# Changes to a nanobody against a putative Sphingomonadales dehydrogenase/reductase

The target was a putative short-chain type dehydrogenase/reductase from Sphingomonadales.

Target sequence: MFDFTGSHVLVTGGSSGIGAGIATAFLQAGARVIITGTRDTVEPELIPPGADYLPLRLHDRDSIHSLARELDKIDILVNNAGGTAVPEDFDAAIDANLKGVHALTTACLPLLAQSDHDGGGAVVTIASMMAIFGNSIFPGYSAAKAGLLLLTKSLAQQWGAKGVRINAVAPGPVRTRMTERYADDPAYGPATAQRMALGRWGTPEDIAGPTLFLASSAARFITGECLVASGGYMIAEA

Starting nanobody, numbered sequentially along the chain: QVQLVESGGGLVQAEGSLRLSCLVSGDIPDDFSAGWYRQAPGKQREFVARISWSGRTKYADSVRGRFTISKDNSKKTLYLQMGSLQPEDTAVYYCRLRYRNIYWGQGTQVTVSS

A model of the two together, with the target as the first chain:
């Protein structure tokens, strides 16, 4: 169990799914949390109790600058916002999932460098197993997520001397509102679960734990790394 | 339930001054974050000024040095002191509060005549 009392945390895409789970875990650990979503306002039940909400559209530089203008202090940035679309627009996938994440992270890094939080300022980027495995439906998303893994290493190198640690978590299949029709499908759900050594779809809480760990002082010697949290997704050749 | 009511708008001559007030009602903490936005006819709503929960201020370049944002936590009131007003400052001015969600006031008209 981690203690984030006094920490200021920004969780992008925190109104649902993995992001909401991460935001809730930070709130339960005593942090002051801001979440984002793409809408100007959201239903109050989508805001974890105790969190604040700000809009963010990763494809829109004015939206990124507007969010950065609202920040006084940030100790931890969780890059979770992003997503897929069918059919995929490759350029739009790169714009939001790679370029927008880079622009937001860059805007936050000077504030993160000023953090007096134990273990220094931290960035945790939520990647995907699609950063590692190709697929025919989302080549842009996969390319963006793979790009985030190497970007993590580059930014860690650039900002380590300033006391900022930068890491990633790569989730496997996680049941969220966005994925529940696949997880609950009587054929696809169990077939996907069988590809994981733990034999089940993950939950947002399964990703929150690794995220909090990487943000904590327990990870003070960890930077430039990607922690796979996948239930053992496709780790065996047969 | 959070509500925002702006007041203090009106007609003023160029180079004049005006003070806008925004009364915040509802159960909010003393350390709220709030700001002012404006929208001229045919234009998108634009940032003017904000004051954070910690009291730090930020201003749009177009108003820096002329406008001052402040708040009175005990009265739950946000202020915008507008000086050296120009016709380009003519707009509906909106109070905005950030507490869990984003809340907007109804707006108050400011008109600067030449």
């Amino acid at each position: 169990m981690f203690d984030f009392t006094g920490s200021h945390v920004l969780v992008t895409g925190g109104s649902s799914g993995i992001g909401a789970g991460i935001a809730t875990a930070f709130l339960q650990a005593g942090a002051r949390v801001i979440i984002t979503g793409t809408r100007d306002t959201v239903e109050p039940e989508l805001i974890p109790p105790g969190a604040d909400y700000l809009p963010l559209r990763l494809h829109d530089r004015d939206s990124i600058h507007s969010l950065a203008r609202e920040l006084d202090k940030i100790d931890i940035l969780v890059n979770n916002a992003g997503g897929t679309a069918v059919p995929e627009d490759f350029d739009a996938a790169i714009d939001a999932n790679l370029k927008g994440v880079h622009a937001l992270t860059t805007a936050c890094l000077p504030l993160l460098a000023q953090s007096d939080h134990d273990g220094g300022g931290a960035v945790v980027t939520i990647a995907s197993m699609m950063a590692i495995f190709g697929n025919s439906i989302f080549p842009g998303y996969s390319a963006a997520k793979a790009g985030l893994l190497l970007l993590t290493k580059s930014l860690a190198q650039q900002w380590g001397a300033k006391g900022v640690r930068i890491n990633a978590v790569a989730p496997g299949p996680v049941r969220t509102r966005m994925t529940e029709r696949y997880a609950d499908d009587p054929a696809y759900g169990p077939a996907t679960a069988q590809r994981m050594a733990l034999g089940r779809w993950g939950t947002p809480e399964d990703i929150a734990g690794p995220t909090l760990f990487l943000a904590s002082s327990a990870a003070r010697f960890i930077t430039g790394e990607c922690l796979v949290a996948s239930g053992g997704y496709m780790i065996a050749e047969a | 339930q959070v509500q925002l009511v702006e007041s203090g708008g009106g007609l003023v001559q160029a180079e004049g001054s005006l003070r806008l007030s925004c009364l915040v009602s509802g159960d909010i903490p003393d350390d709220f974050s709030a700001g002012w936005y404006r929208q001229a006819p045919g234009k998108q709503r634009e940032f003017v000024a904000r004051i954070s929960w910690s009291g730090r201020t930020k201003y749009a370049d177009s108003v820096r040095g002329r406008f001052t944002i402040s708040k009175d936590n005990s009265k739950k009131t946000l202020y915008l002191q507008m000086g050296s007003l120009q016709p380009e400052d003519t707009a509906v001015y909106y109070c905005r509060l950030r507490y869990r969600n984003i809340y907007w006031g109804q707006g108050t008209q400011v008109t600067v005549s030449s």

Every structure and binding outcome described here was predicted by computation, not measured.

## Round 1: K58I and R98N

Binder K58 in CDR2 became isoleucine, and R98 in CDR3 became asparagine. Neither had assignable contacts, because the starting design could not be placed reliably on the target. Incorporating K58I and R98N was predicted to reduce affinity. The variant's placement was also uncertain, and the starting design remained the baseline.

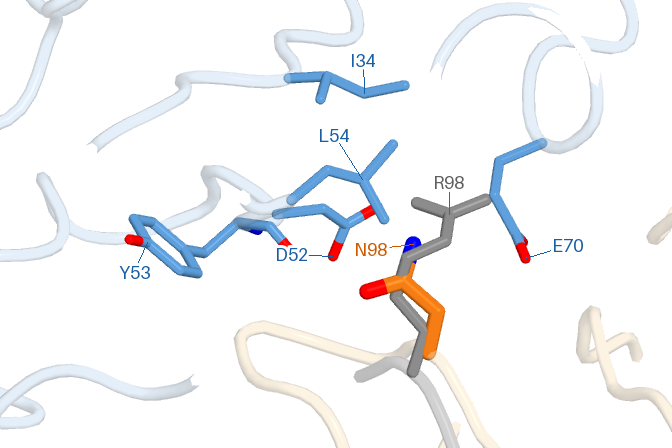
R98N, with the old side chain in gray, the new one in orange and target I34, D52, Y53, L54 and E70 in blue. Dashes in these pictures mark polar contacts in a single prediction; some don't hold up in repeat predictions, and the text doesn't count them.

## Round 2: R56L and R98Y

Two binder arginines, R56 in CDR2 and R98, gave way to leucine and tyrosine. According to the prediction, the variant probably bound less strongly than the baseline. No dependable binding mode emerged to explain why, and both changes were dropped.

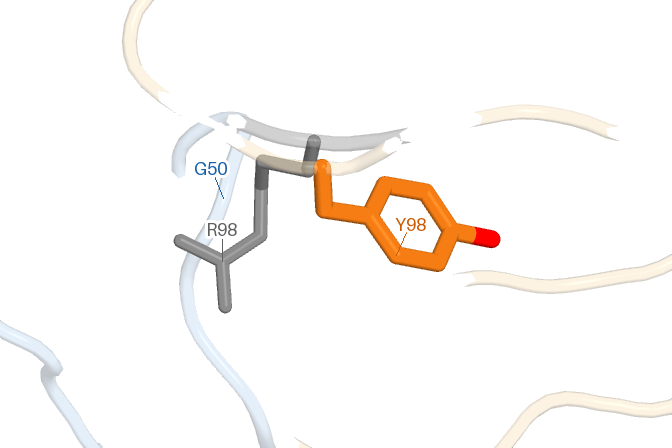
R98Y near target G50, with the old binder superimposed on the new pose.

## Round 3: R98G and I102S

Both changes shrank CDR3 side chains. In the R98G/I102S variant, the binder's modelled hold on the target was weaker. Its position remained unresolved, so no contact could be blamed, and the baseline stood.

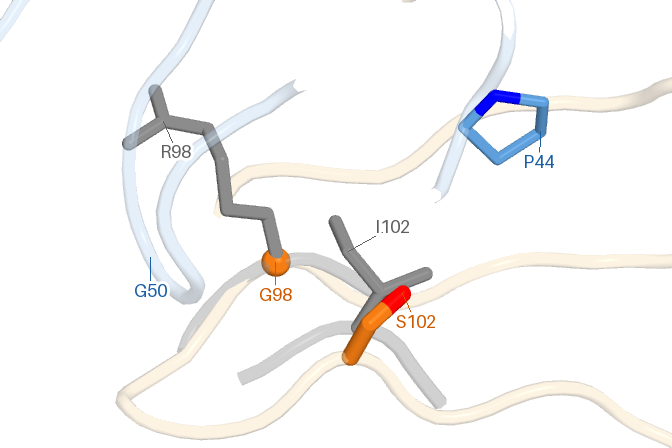
R98G and I102S with target P44 and G50, the old binder overlaid on the new pose.

## Round 4: D31T, R50K and R98H

One charged residue in each CDR was replaced. All told, the D31T/R50K/R98H variant was predicted to bind the target more weakly. It too lacked a reliable complex to interpret and was set aside.

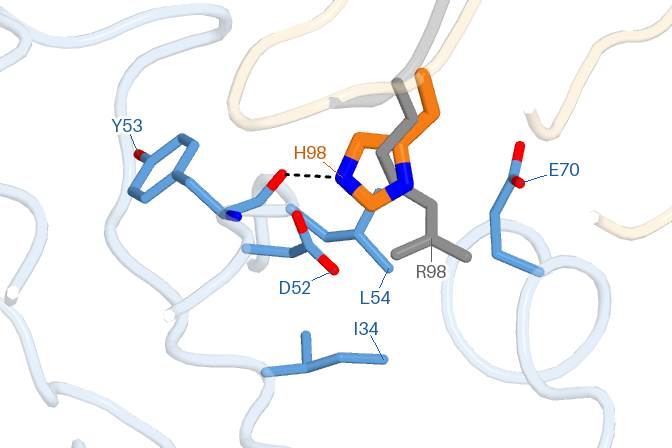
R98H beside target I34, D52, Y53, L54 and E70.

## Round 5: W53Y and R98L

Still on the starting design, CDR2 W53 became tyrosine and R98 became leucine. Incorporating W53Y and R98L was predicted to boost affinity greatly, and the variant became the baseline.

An interface could now be described. Binder Y53 hydrogen-bonded to target H8 and rested against target R32, while binder L98 lay against target D52 and L54. Leucine's compact, nonpolar side chain may have suited this patch better than the other residues tried at 98, although neither change was tested alone.

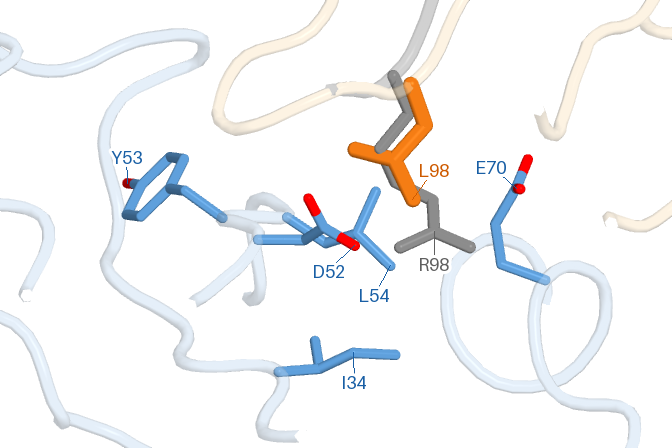
R98L beside target I34, D52, Y53, L54 and E70.

## Round 6: S52G and Y53W

In CDR2, S52, which had touched and hydrogen-bonded to target D72, became glycine. Binder Y53, the partner of target H8 and R32, reverted to tryptophan. The models indicated that the variant probably bound more strongly, and both changes were kept.

Binder G52 only grazed target D72, but binder W53 and S54 now made backbone hydrogen bonds to it. The tryptophan retained the bond to target H8 and lay against target H8, R32, D72 and K73. Removing the serine side chain may have let the loop settle around the aspartate.

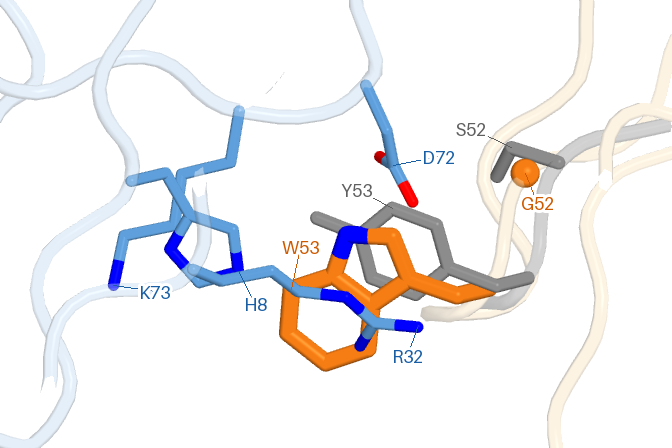
Y53W and S52G with target H8, R32, D72 and K73.

## Round 7: D31G, R56K and Y99D

Binder D31 had formed a salt bridge with target R32, and binder R56 had leaned on target D72 and bonded to its backbone. CDR3 Y99 had only brushed target D52. In the D31G/R56K/Y99D variant, the binder's predicted hold was far weaker, and the baseline stayed.

The binder could no longer be placed reliably. Loss of the salt bridge and a new negative charge near target D52 were plausible but inseparable causes.

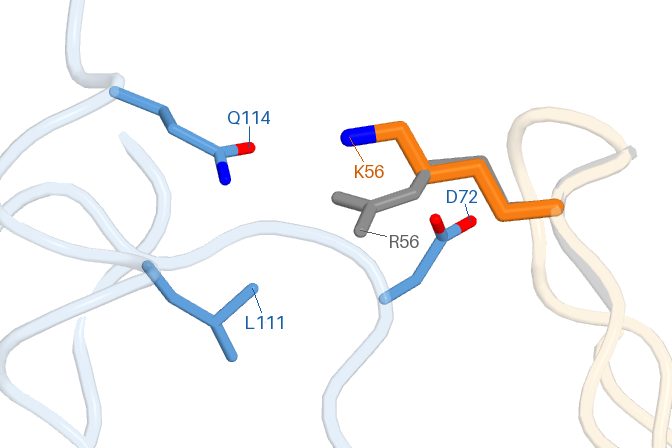
R56K with target D72, L111 and Q114, the variant superimposed on the earlier design's pose.

## Round 8: S54L and R56K

Binder S54 had hydrogen-bonded to target D72 through both side chain and backbone, and binder R56 had engaged the same aspartate. All told, the S54L/R56K variant was predicted to bind more strongly, and it became the baseline.

Binder L54 kept the backbone bond and lay against target D72 and K73, while binder K56 preserved the arginine's contacts and added a bond from its own backbone. Binder R50 traded a backbone partner, target L71, for E70 and gained a salt bridge with target D72; binder W53 lost touch with target K73. A fuller network around the aspartate may explain the gain. R56K was evidently tolerable in this setting, casting suspicion on its companions in round 7.

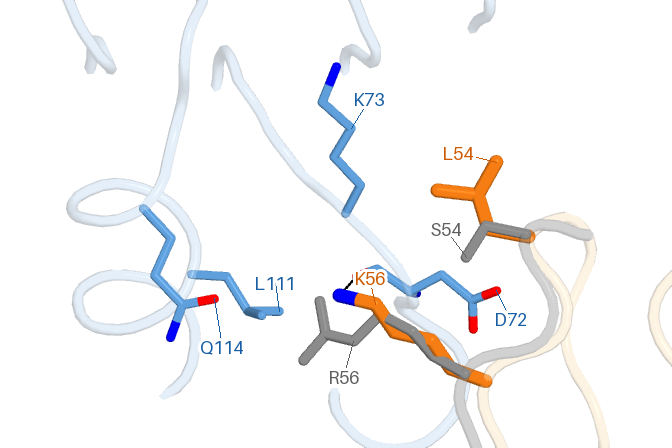
R56K and S54L with target D72, K73, L111 and Q114.

## Round 9: F32A, W53Y and T57I

Neither F32 in CDR1 nor T57 in CDR2 had a persistent target contact, whereas binder W53 had touched target H8, R32, I34 and D72. Incorporating F32A, W53Y and T57I was predicted to boost affinity, and all three were carried forward.

Binder Y53 gave up the hydrogen bond to target H8 but reached target L71 and bonded to the backbone of target D72 and K73. Binder L54 gained contact with target H8, while binder R50 lost its bond to target E70 and binder K58 its packing against target R69. The tyrosine hydroxyl offered a likely explanation, though indirect effects of binder A32 and I57, still without lasting contacts, could not be excluded.

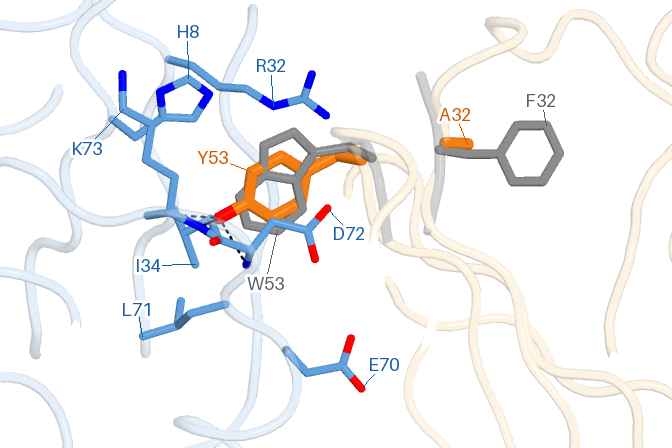
W53Y and F32A with target H8, R32, I34 and E70 through K73.

## Round 10: Y53W and L54S

Binder Y53 and L54, which together had covered target H8, R32, I34 and L71 through K73, reverted to their starting identities. By prediction, the variant probably bound less strongly, so the baseline was retained.

The tryptophan touched additional target residues, V9 and V33, and the serine bonded to target D72. However, binder R50 and G55 lost their links to that aspartate, and framework F47 left target R69. The larger ring's reach apparently did not make up for the disturbed network.

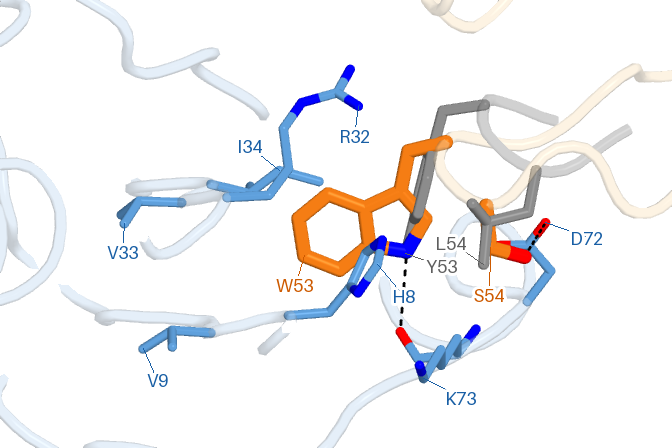
Y53W and L54S with target H8, V9, R32, V33, I34, D72 and K73.

## Round 11: L54D, Y99H and R100V

Binder L54 had lain against target H8, D72 and K73, and binder Y99 had skimmed target D52. CDR3 R100 had bonded through its side chain to the backbone of target P44 and I47. In the L54D/Y99H/R100V variant, the binder's computed hold was far weaker, and the changes were discarded.

Binder D54 made no lasting contact, possibly repelled by target D72, and binder H99 remained peripheral. The valine touched target P44 and kept the main-chain bonds but could not replace those of the arginine side chain. The salt bridge to target R32 also disappeared, and new framework bonds apparently did not compensate.

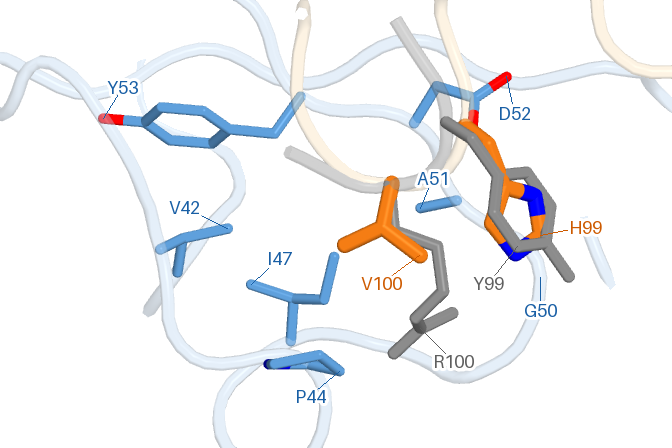
R100V and Y99H with target V42, P44, I47 and G50 through Y53.

## Round 12: Y53L, L54H and K58T

Binder Y53 and L54 had occupied the patch around target H8 and D72, and binder K58 had bonded to the backbone of target R69 and L71. All told, the Y53L/L54H/K58T variant was predicted to bind far more weakly and was not kept.

Binder L53 touched only target I34 and binder T58 nothing consistently, although the histidine engaged target H8 and K73. Binder G55 and K56 lost their bonds to target D72, suggesting that the shorter side chains at 53 and 58 left CDR2 poorly anchored.

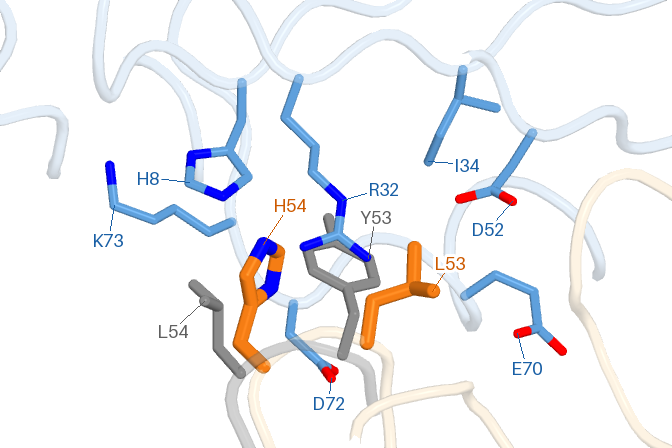
Y53L and L54H with target H8, R32, I34, D72 and K73.

## Round 13: G55V, L98T and N101M

Binder G55 had bonded through its backbone to target D72, and binder L98 had rested on target D52 and L54. CDR3 N101 had touched target T41 and bonded to the target V42 backbone. Incorporating G55V, L98T and N101M was predicted to reduce affinity sharply, leaving the baseline in place.

The valine and threonine made only glancing contacts, and the methionine moved to target P44 and I47 without a hydrogen bond. Binder K56 also lost its backbone bond to target D72. Valine may have distorted a turn suited to glycine, but any of the changes could have contributed.

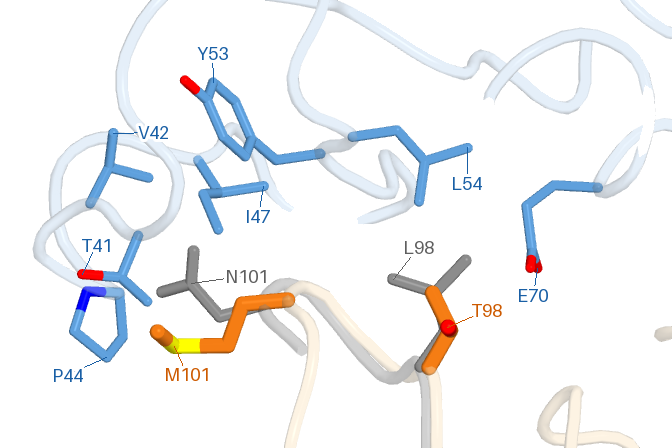
N101M and L98T with target T41, V42, P44, I47, L54 and E70.

## Round 14: R100G and I102H

Binder R100 had reached target P44 and I47, and binder I102 had lain against target L54 and P55. The R100G/I102H variant, as modelled, probably bound less strongly and was dropped.

Glycine preserved the main-chain bonds to target D52 and Y53 but none of the side-chain contacts. Histidine bonded to target D40 and stayed on target P55 while leaving target L54. The new polar bonds seemingly did not offset these losses.

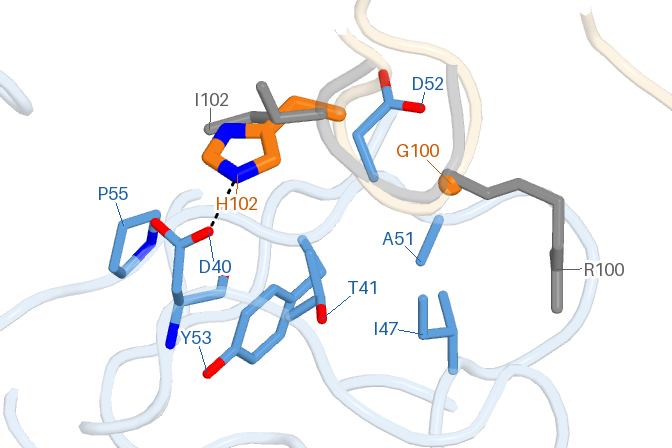
R100G and I102H with target D40, I47, D52, Y53 and P55.

## Round 15: G52Y and N101Y

Tyrosines replaced binder G52, which had grazed target D72, and binder N101, the partner of target T41 and V42. In this variant, the binder's predicted hold was far weaker, and the baseline was unchanged. No reliable complex remained, so crowding by the bulky rings was only a conjecture.

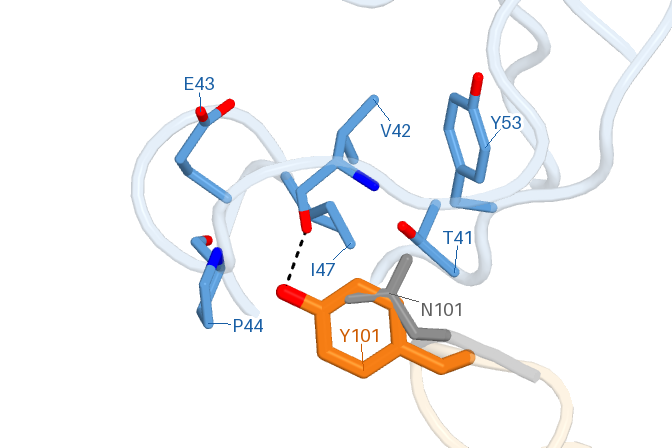
N101Y with target T41 through P44, I47 and Y53.

## The design with F32A, S52G, W53Y, S54L, R56K, T57I and R98L

The round 9 design was the best overall, with a confidently modelled interface and far stronger predicted binding than the start.

Final sequence: QVQLVESGGGLVQAEGSLRLSCLVSGDIPDDASAGWYRQAPGKQREFVARIGYLGKIKYADSVRGRFTISKDNSKKTLYLQMGSLQPEDTAVYYCRLLYRNIYWGQGTQVTVSS

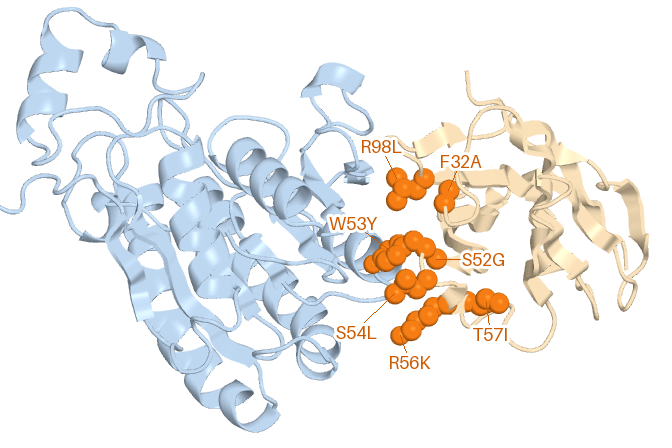
The final complex, with the target in pale blue, the binder in pale orange and side chains differing from the start as orange spheres.

## What the predictions favored

The predictions favored a CDR2 wrapped around target D72, with backbone hydrogen bonds from binder residues 53 to 56 and a salt bridge from binder R50. The preferred loop had glycine at 52 and 55, tyrosine at 53 for both packing and hydrogen bonding, nonpolar leucine at 54, and long lysines at 56 and 58 to reach the target backbone.

In CDR3, they favored aliphatic side chains at 98 and 102 against target L54, arginine at 100 for the backbone of target P44 and I47, and asparagine at 101 for that of target V42. Salt bridges from binder D31 to target R32 and from binder R96 to target E70, with framework F47 against target R69, completed the interface, though R96 and F47 were never varied.

Disfavored designs put acidic residues near target D72 or D52, filled the glycine positions with bulk, or shortened the binder side chains at 53, 58 or 100. Because changes always came in groups, each single-position preference remained an inference.